Engineer: The target is a bacterial carrier domain-containing protein: MSVQGVSEIFGRVLRVRDVRAESDFFTLGGDSLLATRVLSAVARDYGVELSFDDFAAAPTPAALAERIASRR

The starting antibody Fv, numbered sequentially along its heavy (H:) and light (L:) chains, is: VH: EVQLVQSGAEVKKPGSSVKVSCKASGGSFSDYAISWVRQAPGQGLEWMGVIDRLFDLTDYAQKFQGRVTITADESTSTAYMELSSLRSEDTAVYYCARALDPDEITLLAYWGQGTLVTVSS VL: NFMLTQPHSVSESPGKTVTISCTRSSGSISVYWVQWYQQRPGSAPTTVIYRDDERPSGVPDRFSGSIDSSSNSASLTISGLKTEDEADYYCQSTEVSSPDAVFGGGTKLTVL

The two are predicted to dock like this:
Amino acid sequence: MSVQGVSEIFGRVLRVRDVRAESDFFTLGGDSLLATRVLSAVARDYGVELSFDDFAAAPTPAALAERIASRR
Amino acid sequence: EVQLVQSGAEVKKPGSSVKVSCKASGGSFSDYAISWVRQAPGQGLEWMGVIDRLFDLTDYAQKFQGRVTITADESTSTAYMELSSLRSEDTAVYYCARALDPDEITLLAYWGQGTLVTVSS
Amino acid sequence: NFMLTQPHSVSESPGKTVTISCTRSSGSISVYWVQWYQQRPGSAPTTVIYRDDERPSGVPDRFSGSIDSSSNSASLTISGLKTEDEADYYCQSTEVSSPDAVFGGGTKLTVL
Repeated sequence: MSVQGVSEIFGRVLRVRDVRAESDFFTLGGDSLLATRVLSAVARDYGVELSFDDFAAAPTPAALAERIASRR
Repeated sequence: EVQLVQSGAEVKKPGSSVKVSCKASGGSFSDYAISWVRQAPGQGLEWMGVIDRLFDLTDYAQKFQGRVTITADESTSTAYMELSSLRSEDTAVYYCARALDPDEITLLAYWGQGTLVTVSS
Repeated sequence: NFMLTQPHSVSESPGKTVTISCTRSSGSISVYWVQWYQQRPGSAPTTVIYRDDERPSGVPDRFSGSIDSSSNSASLTISGLKTEDEADYYCQSTEVSSPDAVFGGGTKLTVL
């Protein structure tokens, strides 16, 4: 499970470059609707369905990648 | 090879409506956003709105709010744009465009051939 | 909301290099991706650059894109200019709060 893969998902959804492992999705301008796109991409790419509460507790690529790995 | 084929040119009277179709082939239809962009003669590209069935999103440029309706029929892989209360300044070529991937909906990677709509009395 | 400003026209001779600018009125150009579209007369647009500097398959490597944070602008550079490059070119960007695809006004490239 790649932190870089999650960072790339963040970048595509937020339409921004240079997302780092510790970049906070909401600080970068994300909201709950855009978070839904991240969760959809995670389900598509990694086969893991996470809730918004899961995302809100882990809103960085590093933290979300750990959450994904624990659910696989 | 993704292809978008649009309906043919139309001539309309002021006050009427037009509905332009955009049939997609060569890829999954419902996973990708479809945007509509128009271009008046001698003018630039103007974004009208988007439909993204994956996320149940339909959104329109403020200029067209209330006059434009964008829909999709997944069974025929066809998107539609309907513009009502037509005026002469609505004379333009209307394009559909599909996003590159499901996550980045403003990157318009594939374009239809365009549909000329002429509004005249 | 923001605007993207392009020169109305540019011209250059075959074999030379031309650069088309795209200046963002508010917000930082260096934060959000920039796309470039080519439109030949009578034809639909096609994408020549996405995500600032990436080329779709089939686009020659003489097309390149760049970002200049100090002028808040993006640039499309076409080297080894060919007569077939004569077209209108549009930059496009966005912001996180809206699904709108904001286009620049377009630049007519003439190859003399």

Analyst: All structures and outcomes here are computed rather than measured, with effects on binding predicted from modelled interfaces.

Engineer: What does L:D52T, in CDR-L2, do in the first round?

Analyst: It scores above the start and becomes the parent sequence. The aspartate forms a salt bridge with target R17, whereas threonine rests against that arginine. Elsewhere, H:D103 gains packing with target R12, and the L:Y32 backbone loses its hydrogen bond to R17. A charge pair is apparently dispensable here.

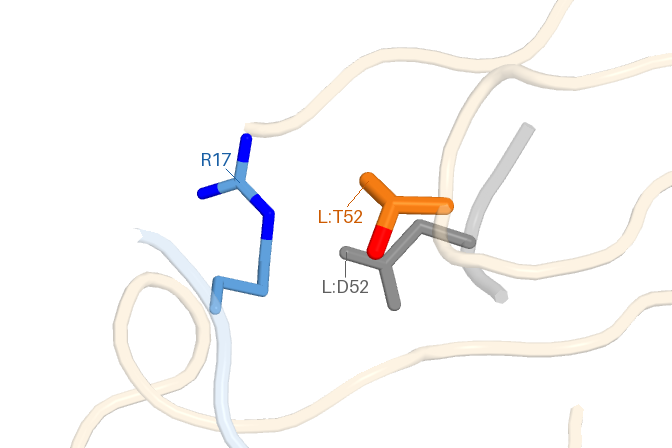
L:D52T beside target R17, with the old side chain gray, the new one orange and the target's residues blue. The close-ups each come from a single predicted structure, whose polar contacts are dashed; a bond that most other predictions lack is treated as absent in the text.

Engineer: How about L:V96H in CDR-L3?

Analyst: It ranks lower, so valine stays. Both side chains lie against target L14 and G29. Histidine adds a hydrogen bond to the G29 backbone, but its own backbone no longer bonds to target R15, and H:D103 loses contact with target V13. The larger ring may displace the loop.

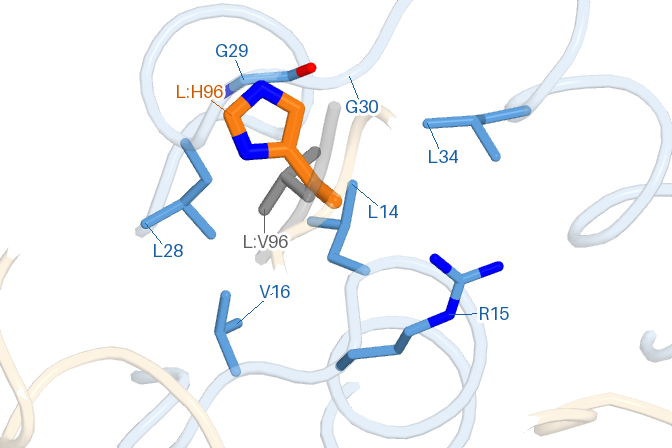
L:V96H among target residues including L14, R15 and G29.

Engineer: And L:P99G, further along that loop?

Analyst: The mutant is predicted to bind more weakly. Either residue only grazes target R15. Although H:E104 gains contact with that arginine, the L:V96 backbone loses its hydrogen bond to it. Proline's rigidity probably holds CDR-L3 in a shape that flexible glycine cannot maintain.

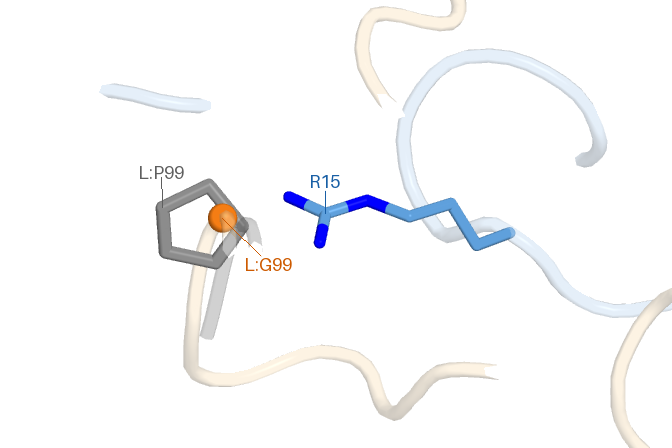
L:P99G with target R15.

Engineer: What happens with H:D103R in CDR-H3?

Analyst: It scores far below the parent sequence. Aspartate packs against target R12 and V13 and forms salt bridges with R12 and R44. The mutant cannot be placed reliably, so its contacts are unknown, but repulsion from those target arginines is a likely cause.

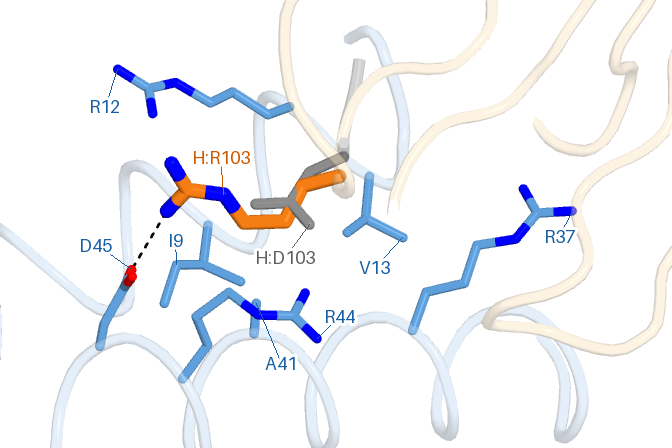
H:D103R with target residues including R12, V13 and R44.

Engineer: Does L:S98T in CDR-L3 change anything?

Analyst: The ranking is about level, and serine is retained. Both residues hydrogen-bond to target R15 through their backbone, which may be why an extra methyl group matters so little.

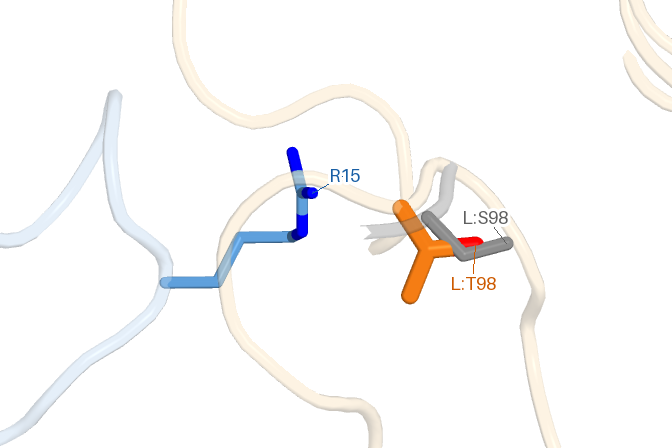
L:S98T beside target R15.

Engineer: How does H:L54F in CDR-H2 fare?

Analyst: Predicted binding is weaker. Leucine just brushes target S40, and phenylalanine makes fuller contact. However, the salt bridges from H:D52 to target R37 and from H:D101 to target R12 disappear, as does the packing of H:F55 on target T36. The local gain seems to cost more elsewhere.

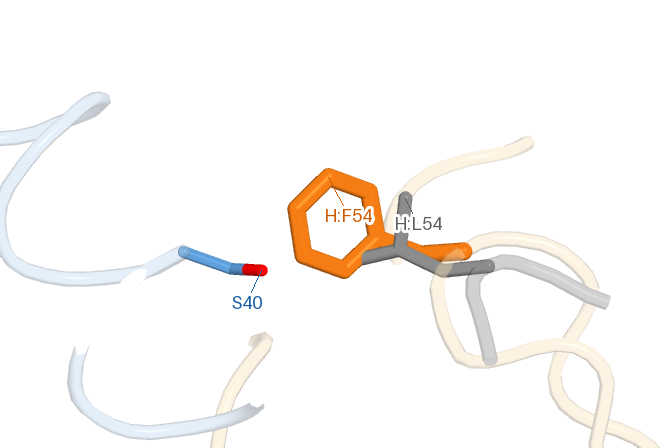
H:L54F beside target S40.

Engineer: What about H:I105F in CDR-H3?

Analyst: That ranks lower than the parent sequence. Isoleucine has only glancing contact with target R15 and R37, while phenylalanine settles against R37. H:E104 picks up contact with R15, but H:D101 loses its salt bridge to target R12. As in the previous round, added packing seems a poor trade for a charge pair with R12.

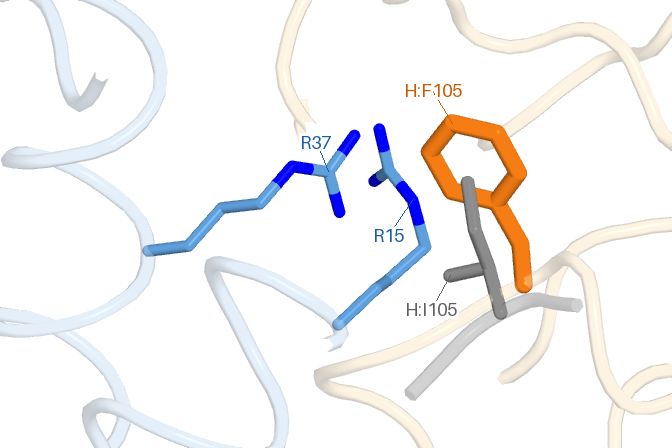
H:I105F with target R15 and R37.

Engineer: What comes of L:Y32W in CDR-L1?

Analyst: It scores below the parent sequence. Either ring leans on target V16. Neighbouring L:W33 gains a hydrogen bond between its backbone and that of target R15, while H:D103 loses contact with target V13. These mixed changes do not clearly explain the drop.

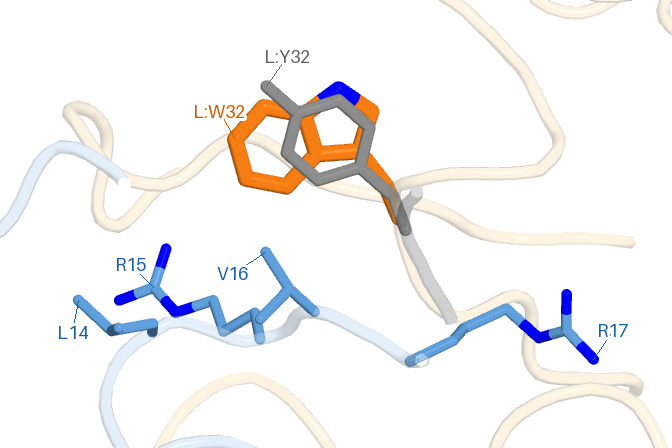
L:Y32W alongside target L14, R15, V16 and R17.

Engineer: And H:D103Q, back in CDR-H3?

Analyst: It is predicted to bind more weakly. Glutamine contacts target V13, R37 and A41 and hydrogen-bonds to R44, but gives up the salt bridges to R12 and R44. Together with the arginine result, this suggests a preference for negative charge, with neutral poorer and positive much poorer.

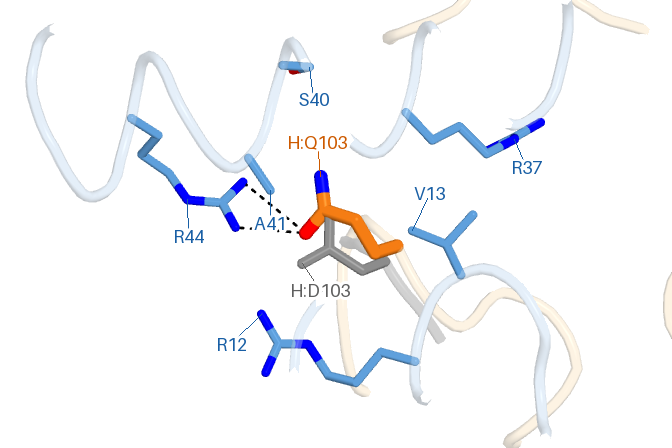
H:D103Q with target residues including R12, V13, R37, A41 and R44.

Engineer: Where does L:V96T in CDR-L3 land?

Analyst: It ranks higher and joins L:D52T in the parent sequence. Threonine preserves valine's packing on target L14 and G29 and the backbone hydrogen bond to target R15, while adding a bond to the L14 backbone. Being about valine's size, it seems to supply a polar group without the disturbance histidine causes.

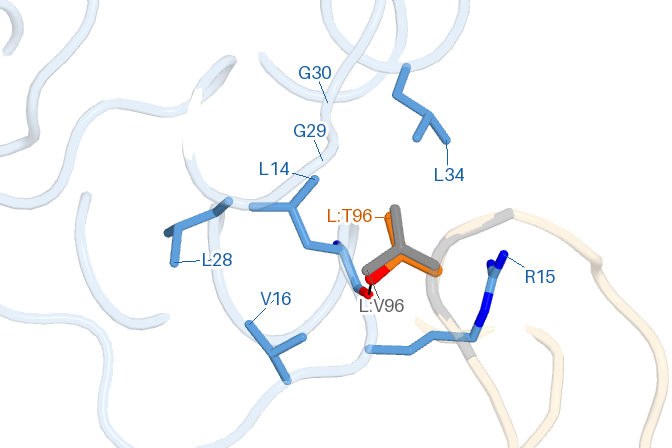
L:V96T among target residues including L14, R15 and G29.

Engineer: What about its neighbour, with L:E95G?

Analyst: That scores far below the new parent sequence. The backbone hydrogen bond to target R15 survives, but H:D103 loses its packing on target R12, and L:T52 its packing on target R17. The local contact does not explain so large a fall, though glycine may loosen CDR-L3, as suspected at L:P99.

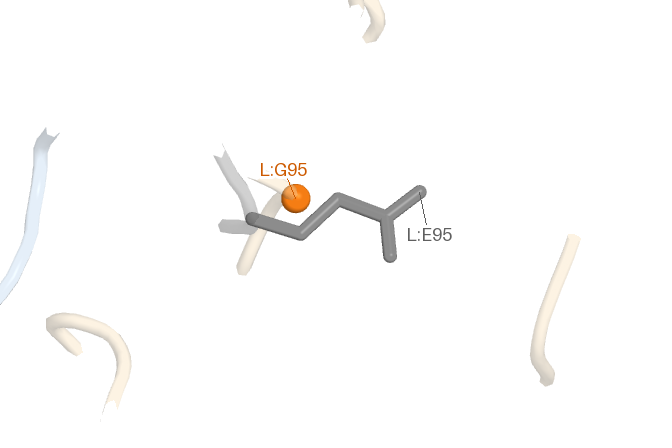
L:E95G, with no target residue near enough to be drawn.

Engineer: Suppose H:F55Y in CDR-H2 comes together with L:E95R and L:T96W in CDR-L3?

Analyst: The combination ranks far lower and is dropped. In the parent sequence, H:F55 lies against target R37 and S40, L:E95 bonds to target R15, and L:T96 fits against target L14 and G29. No dependable pose emerges for the mutant. Added positive charge or tryptophan's bulk could be responsible, but no single mutation can be blamed.

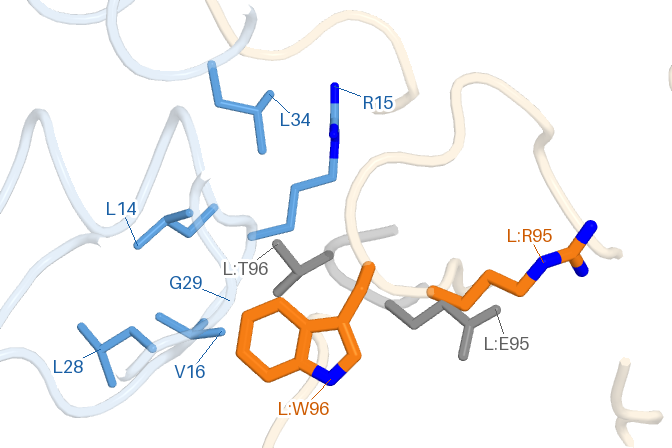
L:T96W and L:E95R with target residues including L14, R15 and G29.

Engineer: What does H:L57E do in CDR-H2?

Analyst: Predicted binding is essentially unchanged, so leucine stays. Glutamate turns a marginal contact with target R37 into a salt bridge. H:P102 also gains packing on target R44, and L:R51 no longer sits near the like-charged target R12. These changes look favorable, but the cost of stripping water from glutamate may offset them.

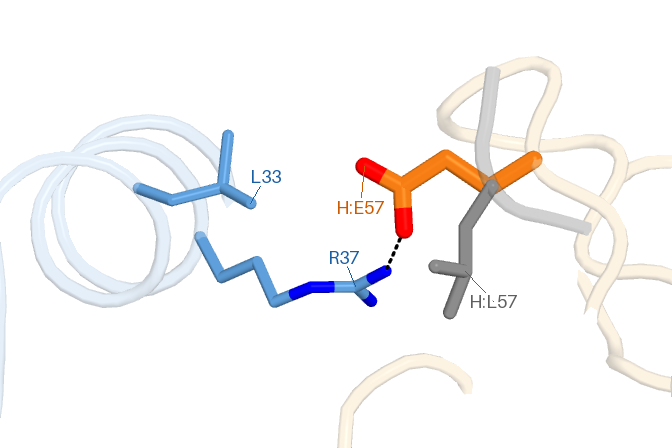
H:L57E with target L33 and R37.

Engineer: How about H:R53K in CDR-H2, L:I29F in CDR-L1 and L:T94S in CDR-L3 together?

Analyst: This design is predicted to bind more tightly, and all three mutations enter the parent sequence. Neither H:R53 nor H:K53 steadily contacts the target. L:F29 skims target R17, where isoleucine has no steady contact, and L:S94 touches target R15 more lightly than threonine. Hydrogen bonds from L:S30 to R17 and from L:W33 to target G11 are lost, along with L:T52's packing on R17. The contacts do not explain the gain, and no mutation can be credited alone.

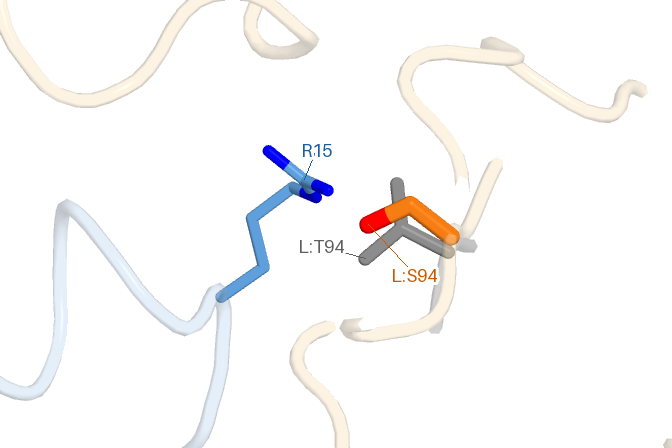
L:T94S beside target R15.

Engineer: How does H:D103Q behave in this background?

Analyst: Again it scores below the parent sequence. Glutamine packs against target V13, R37 and A41, with hydrogen bonds to R44 and now the R37 backbone. Even so, these apparently cannot replace aspartate's salt bridges to target R12 and R44.

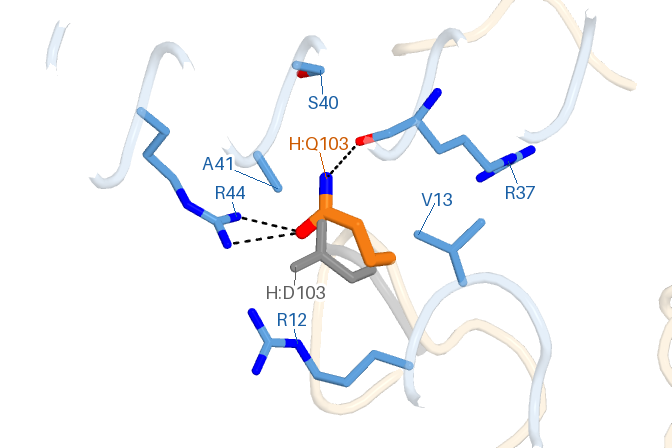
H:D103Q with target residues including R12, R37, A41 and R44.

Engineer: And H:L54H in CDR-H2?

Analyst: It ranks about the same and is not carried forward. Histidine replaces leucine's faint contact with target S40 with a hydrogen bond. Given the phenylalanine result, closer contact with S40 from here seems to offer little.

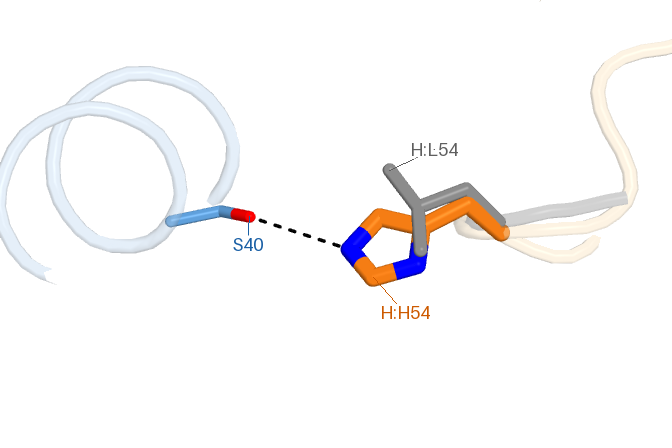
H:L54H beside target S40.

Engineer: Which design is best overall?

Analyst: The one carrying H:R53K, L:I29F, L:D52T, L:T94S and L:V96T. It ranks far higher than the start, with a confidently predicted interface: VH: EVQLVQSGAEVKKPGSSVKVSCKASGGSFSDYAISWVRQAPGQGLEWMGVIDKLFDLTDYAQKFQGRVTITADESTSTAYMELSSLRSEDTAVYYCARALDPDEITLLAYWGQGTLVTVSS VL: NFMLTQPHSVSESPGKTVTISCTRSSGSFSVYWVQWYQQRPGSAPTTVIYRTDERPSGVPDRFSGSIDSSSNSASLTISGLKTEDEADYYCQSSETSSPDAVFGGGTKLTVL

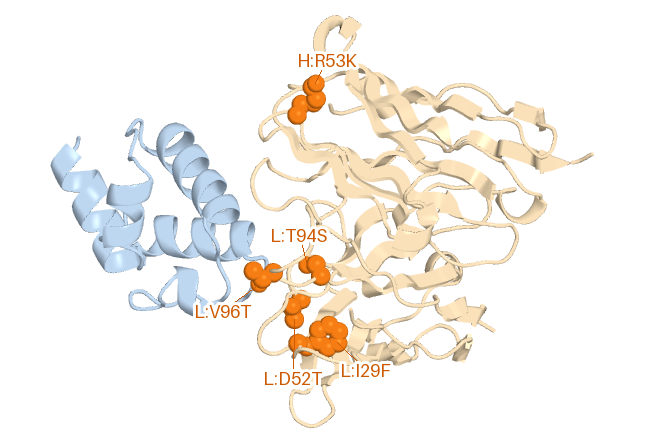
The final complex, with the target pale blue, the binder pale orange and side chains that differ from the start as orange spheres.

Engineer: What does this target want from a binder?

Analyst: The predictions favor acidic side chains facing its helical arginines: H:D103 for R12 and R44, H:D101 for R12 and H:D52 for R37, with aromatic H:F55 against R37 and S40. Along target L14 to R17, they favor packing and backbone hydrogen bonds. L:V31, L:Y32 and L:W33 cover target V16, while the backbones of L:E95, L:T96 and L:S98 hold target R15. At L:T96, a small branched side chain with a hydroxyl does best among those tried.

They disfavor removing or reversing the charge of H:D103, glycine at L:E95 or L:P99, and the bulkier H:L54F, H:I105F, L:Y32W and L:V96H. An added contact, even a salt bridge, does not guarantee tighter predicted binding, especially when it disturbs those already holding target R12 or R15.